# Substitutions in a nanobody against Neuromedin U

The target is a bacterial protein annotated as Neuromedin U.

Target sequence: MSRFHSGTLAGILALVLLNAASAQAQDGNLAQQAQNPIANLISVPFQNNTNFNVGPYDNDQNILNIQPVIPFKLNEDWNLVTRWILPVVYQPAVYQGDESDFGLGNFNPSFFFVNQVSPTLMIGAGPTFLLPTATDNSLGPEKWGAGPTAAIVWTPSKWVVGALVNNIWSFAGDGSDPDVNAFLFQYFVNYNLKNGWYLTSAPIITANWEAPSDDQWTLPFGGGVGRVFNIGSQPVNMSLQAYDNVITPQNGPDWQARFQIQLLFPTGG

Starting nanobody, numbered sequentially along the chain: QVQLQESGGGLVQAGGSLRLSCAASGNKSVFKEMGWYRQAPGKEREFVAAIEYDGDADYADSVKGRFTISRDNAKNTVYLQMNSLKPEDTAVYYCASAYGEYWGQGTQVTVSS

Co-folded model of the target and the binder:
């Protein structure tokens, strides 16, 4: 086992915590909005996911998701919340003779029609799409996809608890590329502490229905810590999470680390 | 439109009690947290009490034990029961929601010695 990677991760965590501790704290309401994927809040998350020990050579995959969230008020009880995910991917060599690749993955816009059921409960549903923007086939198939997406979020007192689910099926694109039939389920549990700190667990569970039955699922388990604070006049949300892949396909990653910095644009006037 | 309408203010002797009410209407999302702030002449507006939709309440130190905030979710109304009033509680009391994003017009509370 490489002790080199363990020391690097600990160093990164320490640097994140040190920087967060030196900044101004934010009120808990903004933290709850930042933790809610269908909130009525303009935000731009930069979410870096590192998947460790991919393939027989134990290489690491890195995916940076740039994820603007832009809500549009429809009426007193309804918003249209748009989420736009552009992956920036480092794909390592998986087999002998392969080369690593770096570039864009497939763009994933989603549209949630969100109903405010009560002051603490919202539900949303709508379409999600996959666009063939990958800069190489190792970074994503040249396929157009679509499917339904839905979310539920409950925000009592200090909590943000919820789930997001979708499935995307390809319907067009390069016939020589693999079909897409992809399931995503993410649950999230956040507990807000004083001074903008929070505890979080938000594993992203996926299944590739096109894969053999023993290689379909990735099921991570874990969590982390975050803080909402100001850098000067700019509110941000930073978090660091780690997950063990308790179920993973053959040659899938053993575990993952997630670092996020999210720019927040509250409607303060 | 979000609307917050206070009532129940007035003149009371020190040691007395008042109950403020705030009726709210409009966008449900802005009424998860509701609360009361107050502003005495020449002073900044200060936090008094807040209550979450599930009933979890928080109070300023200066009013703990004397004031009680409550809410009736069916009526979308929040209440501030003010007991053992002191002259320093004299202020305009404002209903607020969404952590101070929305405000009512205010109601005067005057505590005479």

Every structure and outcome here comes from computation rather than experiment.

## D54G

What happens when the binder's CDR2 residue D54 becomes glycine?

Predicted affinity is about the same, so the starting design remains the baseline. D54 only grazes target P156 and S157, and glycine makes no lasting contact. Binder E52 also loses its packing against S157. In this pose, these contacts seem to contribute little.

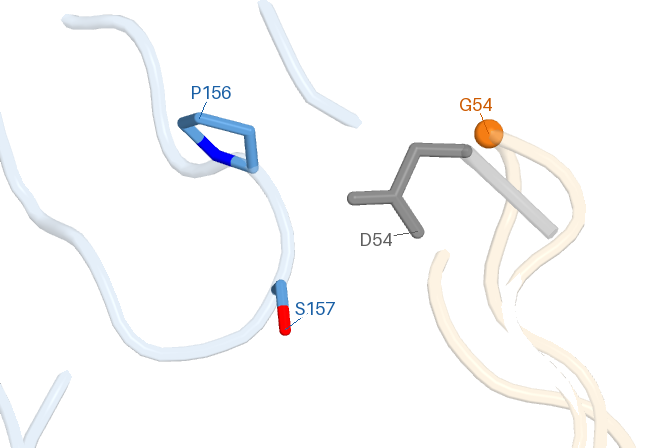
D54G beside target P156 and S157, with the old side chain gray, the new one orange and target residues blue. Only one of the repeated predictions is pictured each time, with dashes for its possible hydrogen bonds; the text goes by what most predictions agree on, which may be fewer bonds.

## F31I/Y53L

How does a candidate fare with isoleucine at 31 in CDR1 and leucine at 53 in CDR2?

It ranks far lower and is dropped. In the baseline, F31 brushes target P119, while Y53 packs against target S118, P119 and T120. The candidate has no reliable pose. Losing the better-packed ring at 53 is a plausible cause, but this pair cannot separate the substitutions.

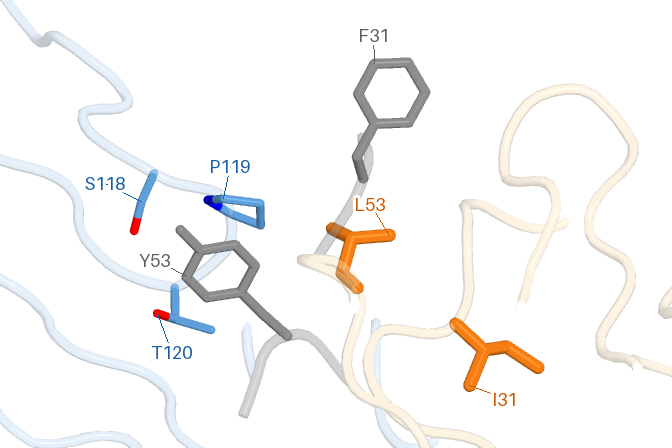
F31I/Y53L with target S118, P119 and T120.

## K28H

What does histidine do in place of K28 in CDR1?

Predicted affinity decreases, and lysine stays. K28 lies against target Q116 and hydrogen-bonds to the backbone of target V117, whereas the histidine candidate cannot be placed with confidence. Shorter and mostly uncharged, histidine may lack the reach for that bond.

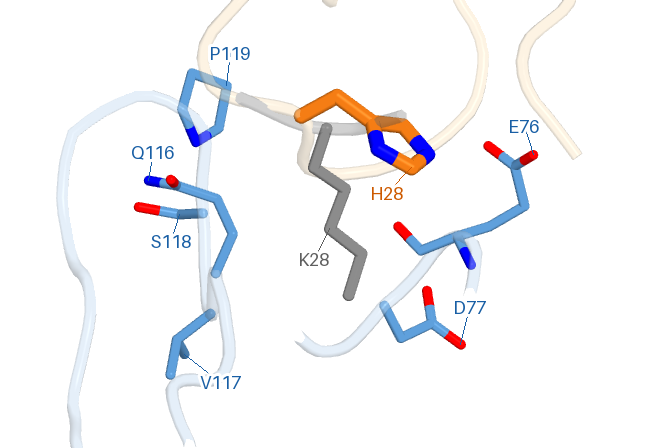
K28H near target E76, D77 and Q116 through P119.

## K32L

What follows from exchanging K32 in CDR1 for leucine?

The predicted effect is strongly negative, so the baseline stands. Binder K32 hydrogen-bonds to target Q32 and packs against target P119 and T120. With leucine, no dependable pose emerges. Leucine offers hydrocarbon for packing but no amino group, suggesting that the polar tip matters.

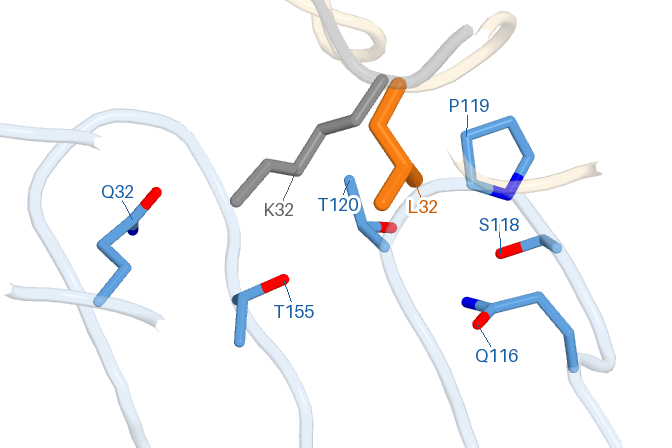
K32L laid onto the baseline pose, with target residues including Q32, P119 and T120.

## K32E

And with glutamate at the same position?

This candidate is expected to be a much weaker binder and is set aside. Its pose is uncertain. Glutamate reverses the charge and cannot donate a hydrogen bond to target Q32 as lysine does, so polarity alone appears insufficient.

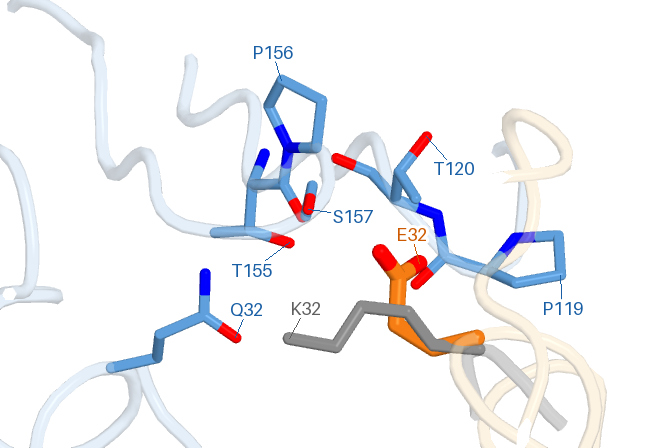
K32E laid onto the baseline pose, near target Q32, P119, T120 and T155 through S157.

## Y53L

What is the effect of Y53L by itself?

It is predicted to destabilize the complex greatly, and tyrosine is retained. The packing against target S118, P119 and T120 gives way to an unreliable pose, so Y53L needs no help from F31I to produce a large drop. Flat aromatic rings stack well on proline, which branched leucine probably cannot imitate.

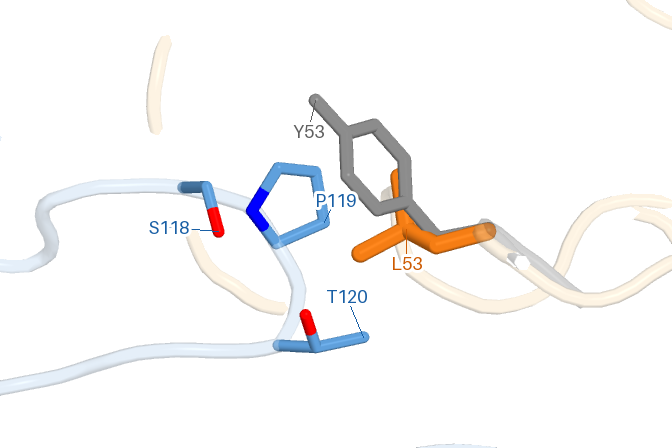
Y53L laid onto the baseline pose, beside target S118, P119 and T120.

## K28R

How does arginine compare with lysine at binder position 28?

Predicted affinity increases, and K28R joins the baseline. The pose shifts. R28 still lies against target Q116, but hydrogen-bonds to its backbone instead of that of V117. It also packs against target D77 and S118, forms a salt bridge with D77, and bonds to D77 through its own backbone. Arginine's long reach and multiple donors likely suit this mix of acid and backbone.

In CDR2, D54 gains a hydrogen bond to the backbone of target S157, and D56 gains a salt bridge with target K158.

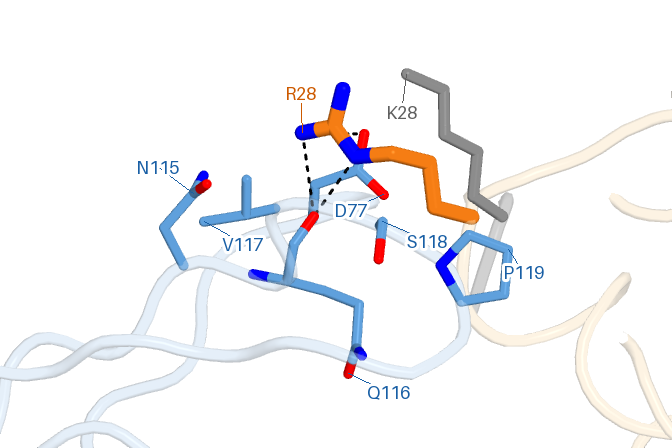
K28R, with the old binder laid onto the new pose, near target D77 and N115 through P119.

## F31W/D54E

What comes of tryptophan at 31 together with glutamate at 54?

The pair ranks far below the baseline and is discarded. W31, like F31, only skims target P119. E54 trades aspartate's contacts with target S157 for a hydrogen bond to T120 and packing against T120 and P156.

The pose moves, and binder Y99 gains a hydrogen bond to target Q32. However, the salt bridge from D56 to target K158 disappears, as does the packing of binder N27 and S29 against target E76 and Q116, respectively. These losses may outweigh the gains, though either substitution could be responsible.

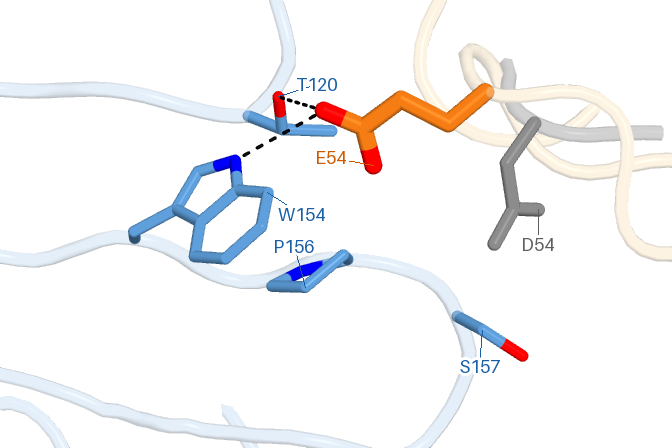
D54E with target T120, W154, P156 and S157.

## F31L/Y53W

What about leucine at 31 combined with tryptophan at 53?

The predicted effect is positive, and both substitutions carry forward. L31 remains at the fringe of target P119. W53 packs against target P119 and T120 just as Y53 does, while E101 in CDR3 picks up contact with target G269. The larger ring may cover the proline better, but neither substitution is tested alone.

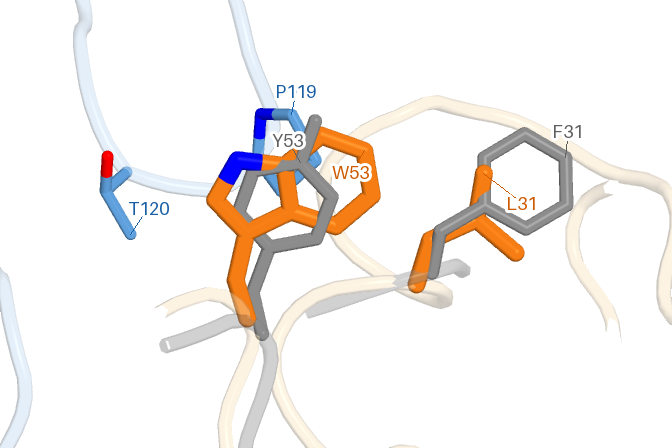
F31L/Y53W beside target P119 and T120.

## D56N/E101P

How does the binder respond to asparagine at 56 in CDR2 and proline at 101 in CDR3?

Predicted affinity decreases sharply, leaving the baseline in place. D56 packs against and hydrogen-bonds to target S157 and pairs with target K158, while E101 rests on target G269. The candidate has no trustworthy pose. Asparagine cannot form the salt bridge, and proline may distort CDR3, so either could contribute.

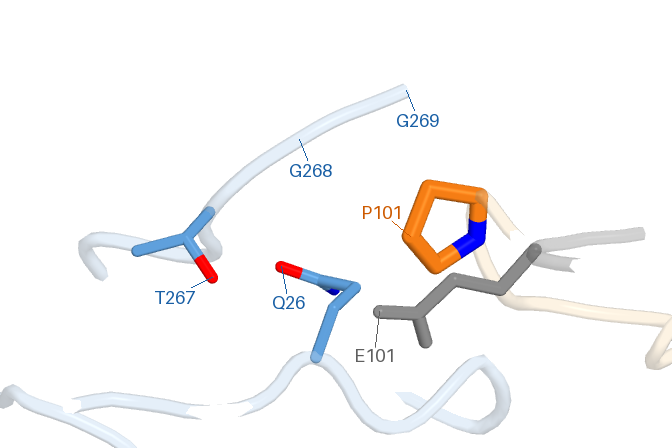
E101P near target Q26 and T267 through G269.

## W53D

What happens with aspartate at binder position 53?

The candidate is expected to bind far more weakly, so W53 stays. Tryptophan covers target P119 and T120, but with aspartate the binder cannot be positioned reliably. A small, charged group is probably a poor cover for proline, consistent with a preference for aromatic rings here.

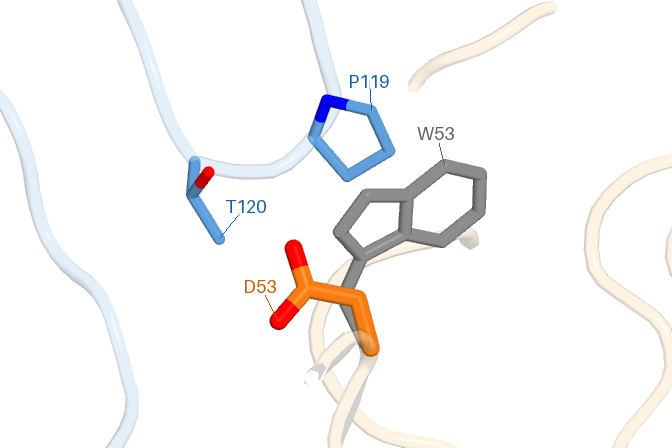
W53D laid onto the baseline pose, beside target P119 and T120.

## D56P

What does proline do in place of binder D56?

It is predicted to destabilize the complex and is not adopted. P56 still packs against target S157 but loses both the hydrogen bond to it and the salt bridge with target K158. Binder D54 gains packing against target P156 and S157, which apparently does not make up for those polar contacts.

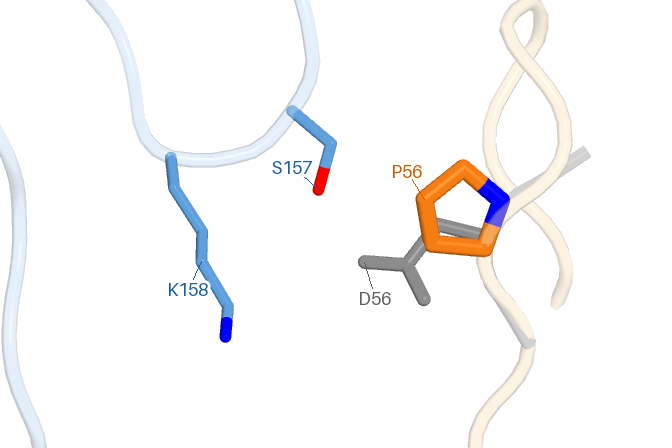
D56P with target S157 and K158.

## S29H/K32R

How do histidine at 29 and arginine at 32, both in CDR1, affect the design?

Together they rank far lower, and neither is kept. In the baseline, S29 sits against target Q116. K32 hydrogen-bonds to target Q32 and T155, including the T155 backbone, and packs against P119, T120 and T155. The candidate yields no credible pose. Arginine preserves the charge, but its broader tip, or the ring at 29, may crowd the site.

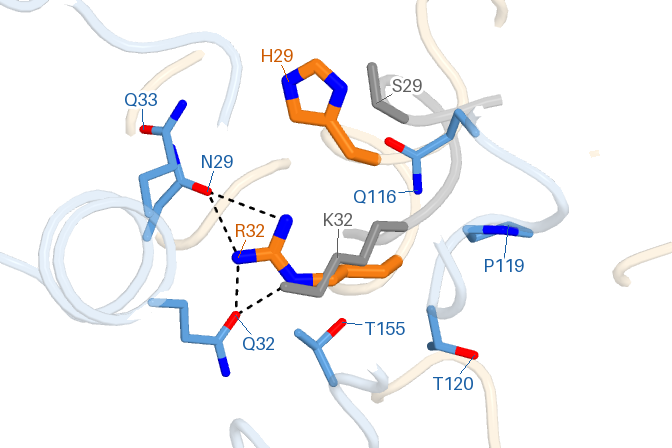
S29H/K32R with target residues including Q32, Q116, T120 and T155.

## K32Y

What is the result of tyrosine at binder position 32?

The predicted effect is large and negative, so lysine remains. Its hydrogen bonds to target Q32 and T155 give way to an uncertain pose. Tyrosine can donate a hydrogen bond, but it is rigid, bulky and neutral. The substitutions here collectively suggest a need for a slender, flexible chain with a charged amino tip.

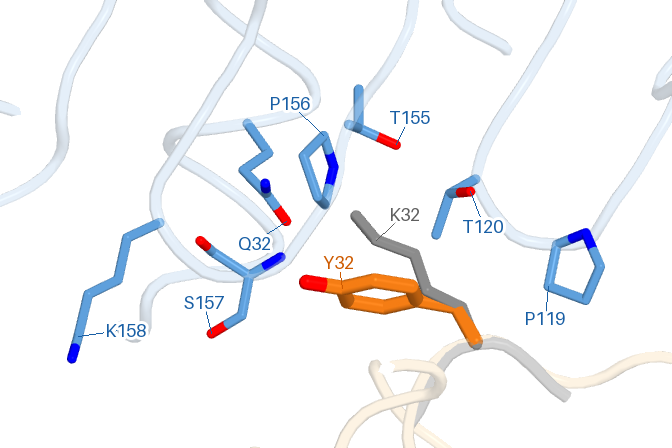
K32Y laid onto the baseline pose, near target Q32, P119, T120 and T155 through K158.

## S29A/A98G

What follows from alanine at 29 in CDR1 and glycine at 98 in CDR3?

This candidate is expected to be a stronger binder and becomes the baseline. A29 packs against target Q116 as serine does, and neither residue at 98 makes steady contact with the target. The contacts do not explain the gain, and neither substitution can be credited alone.

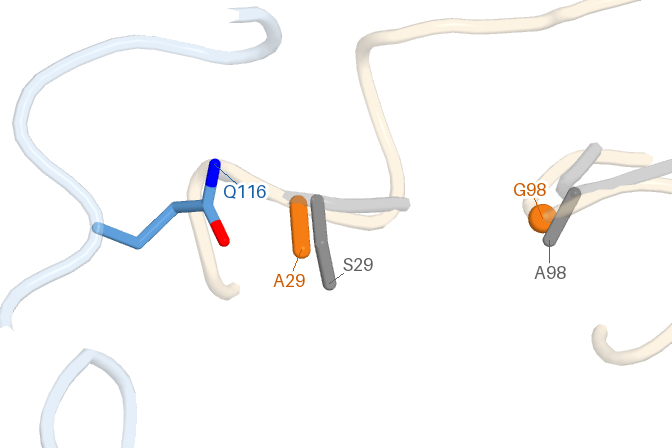
S29A/A98G with target Q116.

## A57T

How does threonine compare with A57 in CDR2?

Predicted affinity is essentially unchanged, and the baseline keeps alanine. Neither residue has a lasting contact with the target, which probably explains why the extra bulk and hydroxyl make little difference.

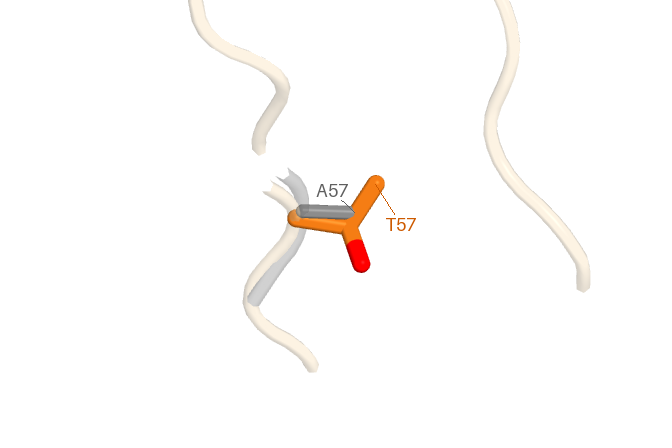
A57T, with no target residue close enough to be drawn.

## The final design

The best design carries K28R/S29A/F31L/Y53W/A98G. It ranks far higher than the start, although its predicted interface is only moderately confident.

Final sequence: QVQLQESGGGLVQAGGSLRLSCAASGNRAVLKEMGWYRQAPGKEREFVAAIEWDGDADYADSVKGRFTISRDNAKNTVYLQMNSLKPEDTAVYYCASGYGEYWGQGTQVTVSS

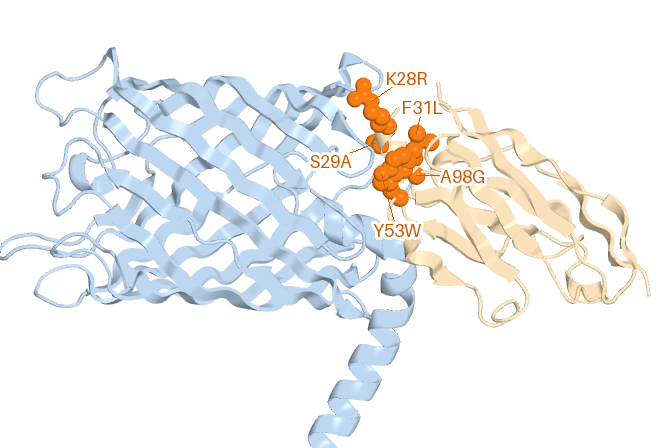
The final complex, with the target pale blue, the binder pale orange and the side chains that differ from the start as orange spheres.

## What this target wants from a binder

The predictions favor an interface carried mainly by binder positions 28, 32, 53 and 56. At 28, they favor a long, positive side chain, with arginine reaching target D77 and the Q116 backbone. At 32, they favor lysine, which bonds to target Q32 and packs against P119, T120 and T155. Position 53 calls for an aromatic ring over target P119 and T120, and position 56 for aspartate facing target S157 and K158.

Small residues suit binder position 29, beside target Q116. Position 31 is peripheral and accepts phenylalanine or leucine, while 57 tolerates alanine or threonine.

The predictions argue against histidine at 28, leucine, glutamate or tyrosine at 32, leucine or aspartate at 53, and proline at 56. F31W/D54E, D56N/E101P and S29H/K32R are disfavored as pairs, with their individual effects unresolved.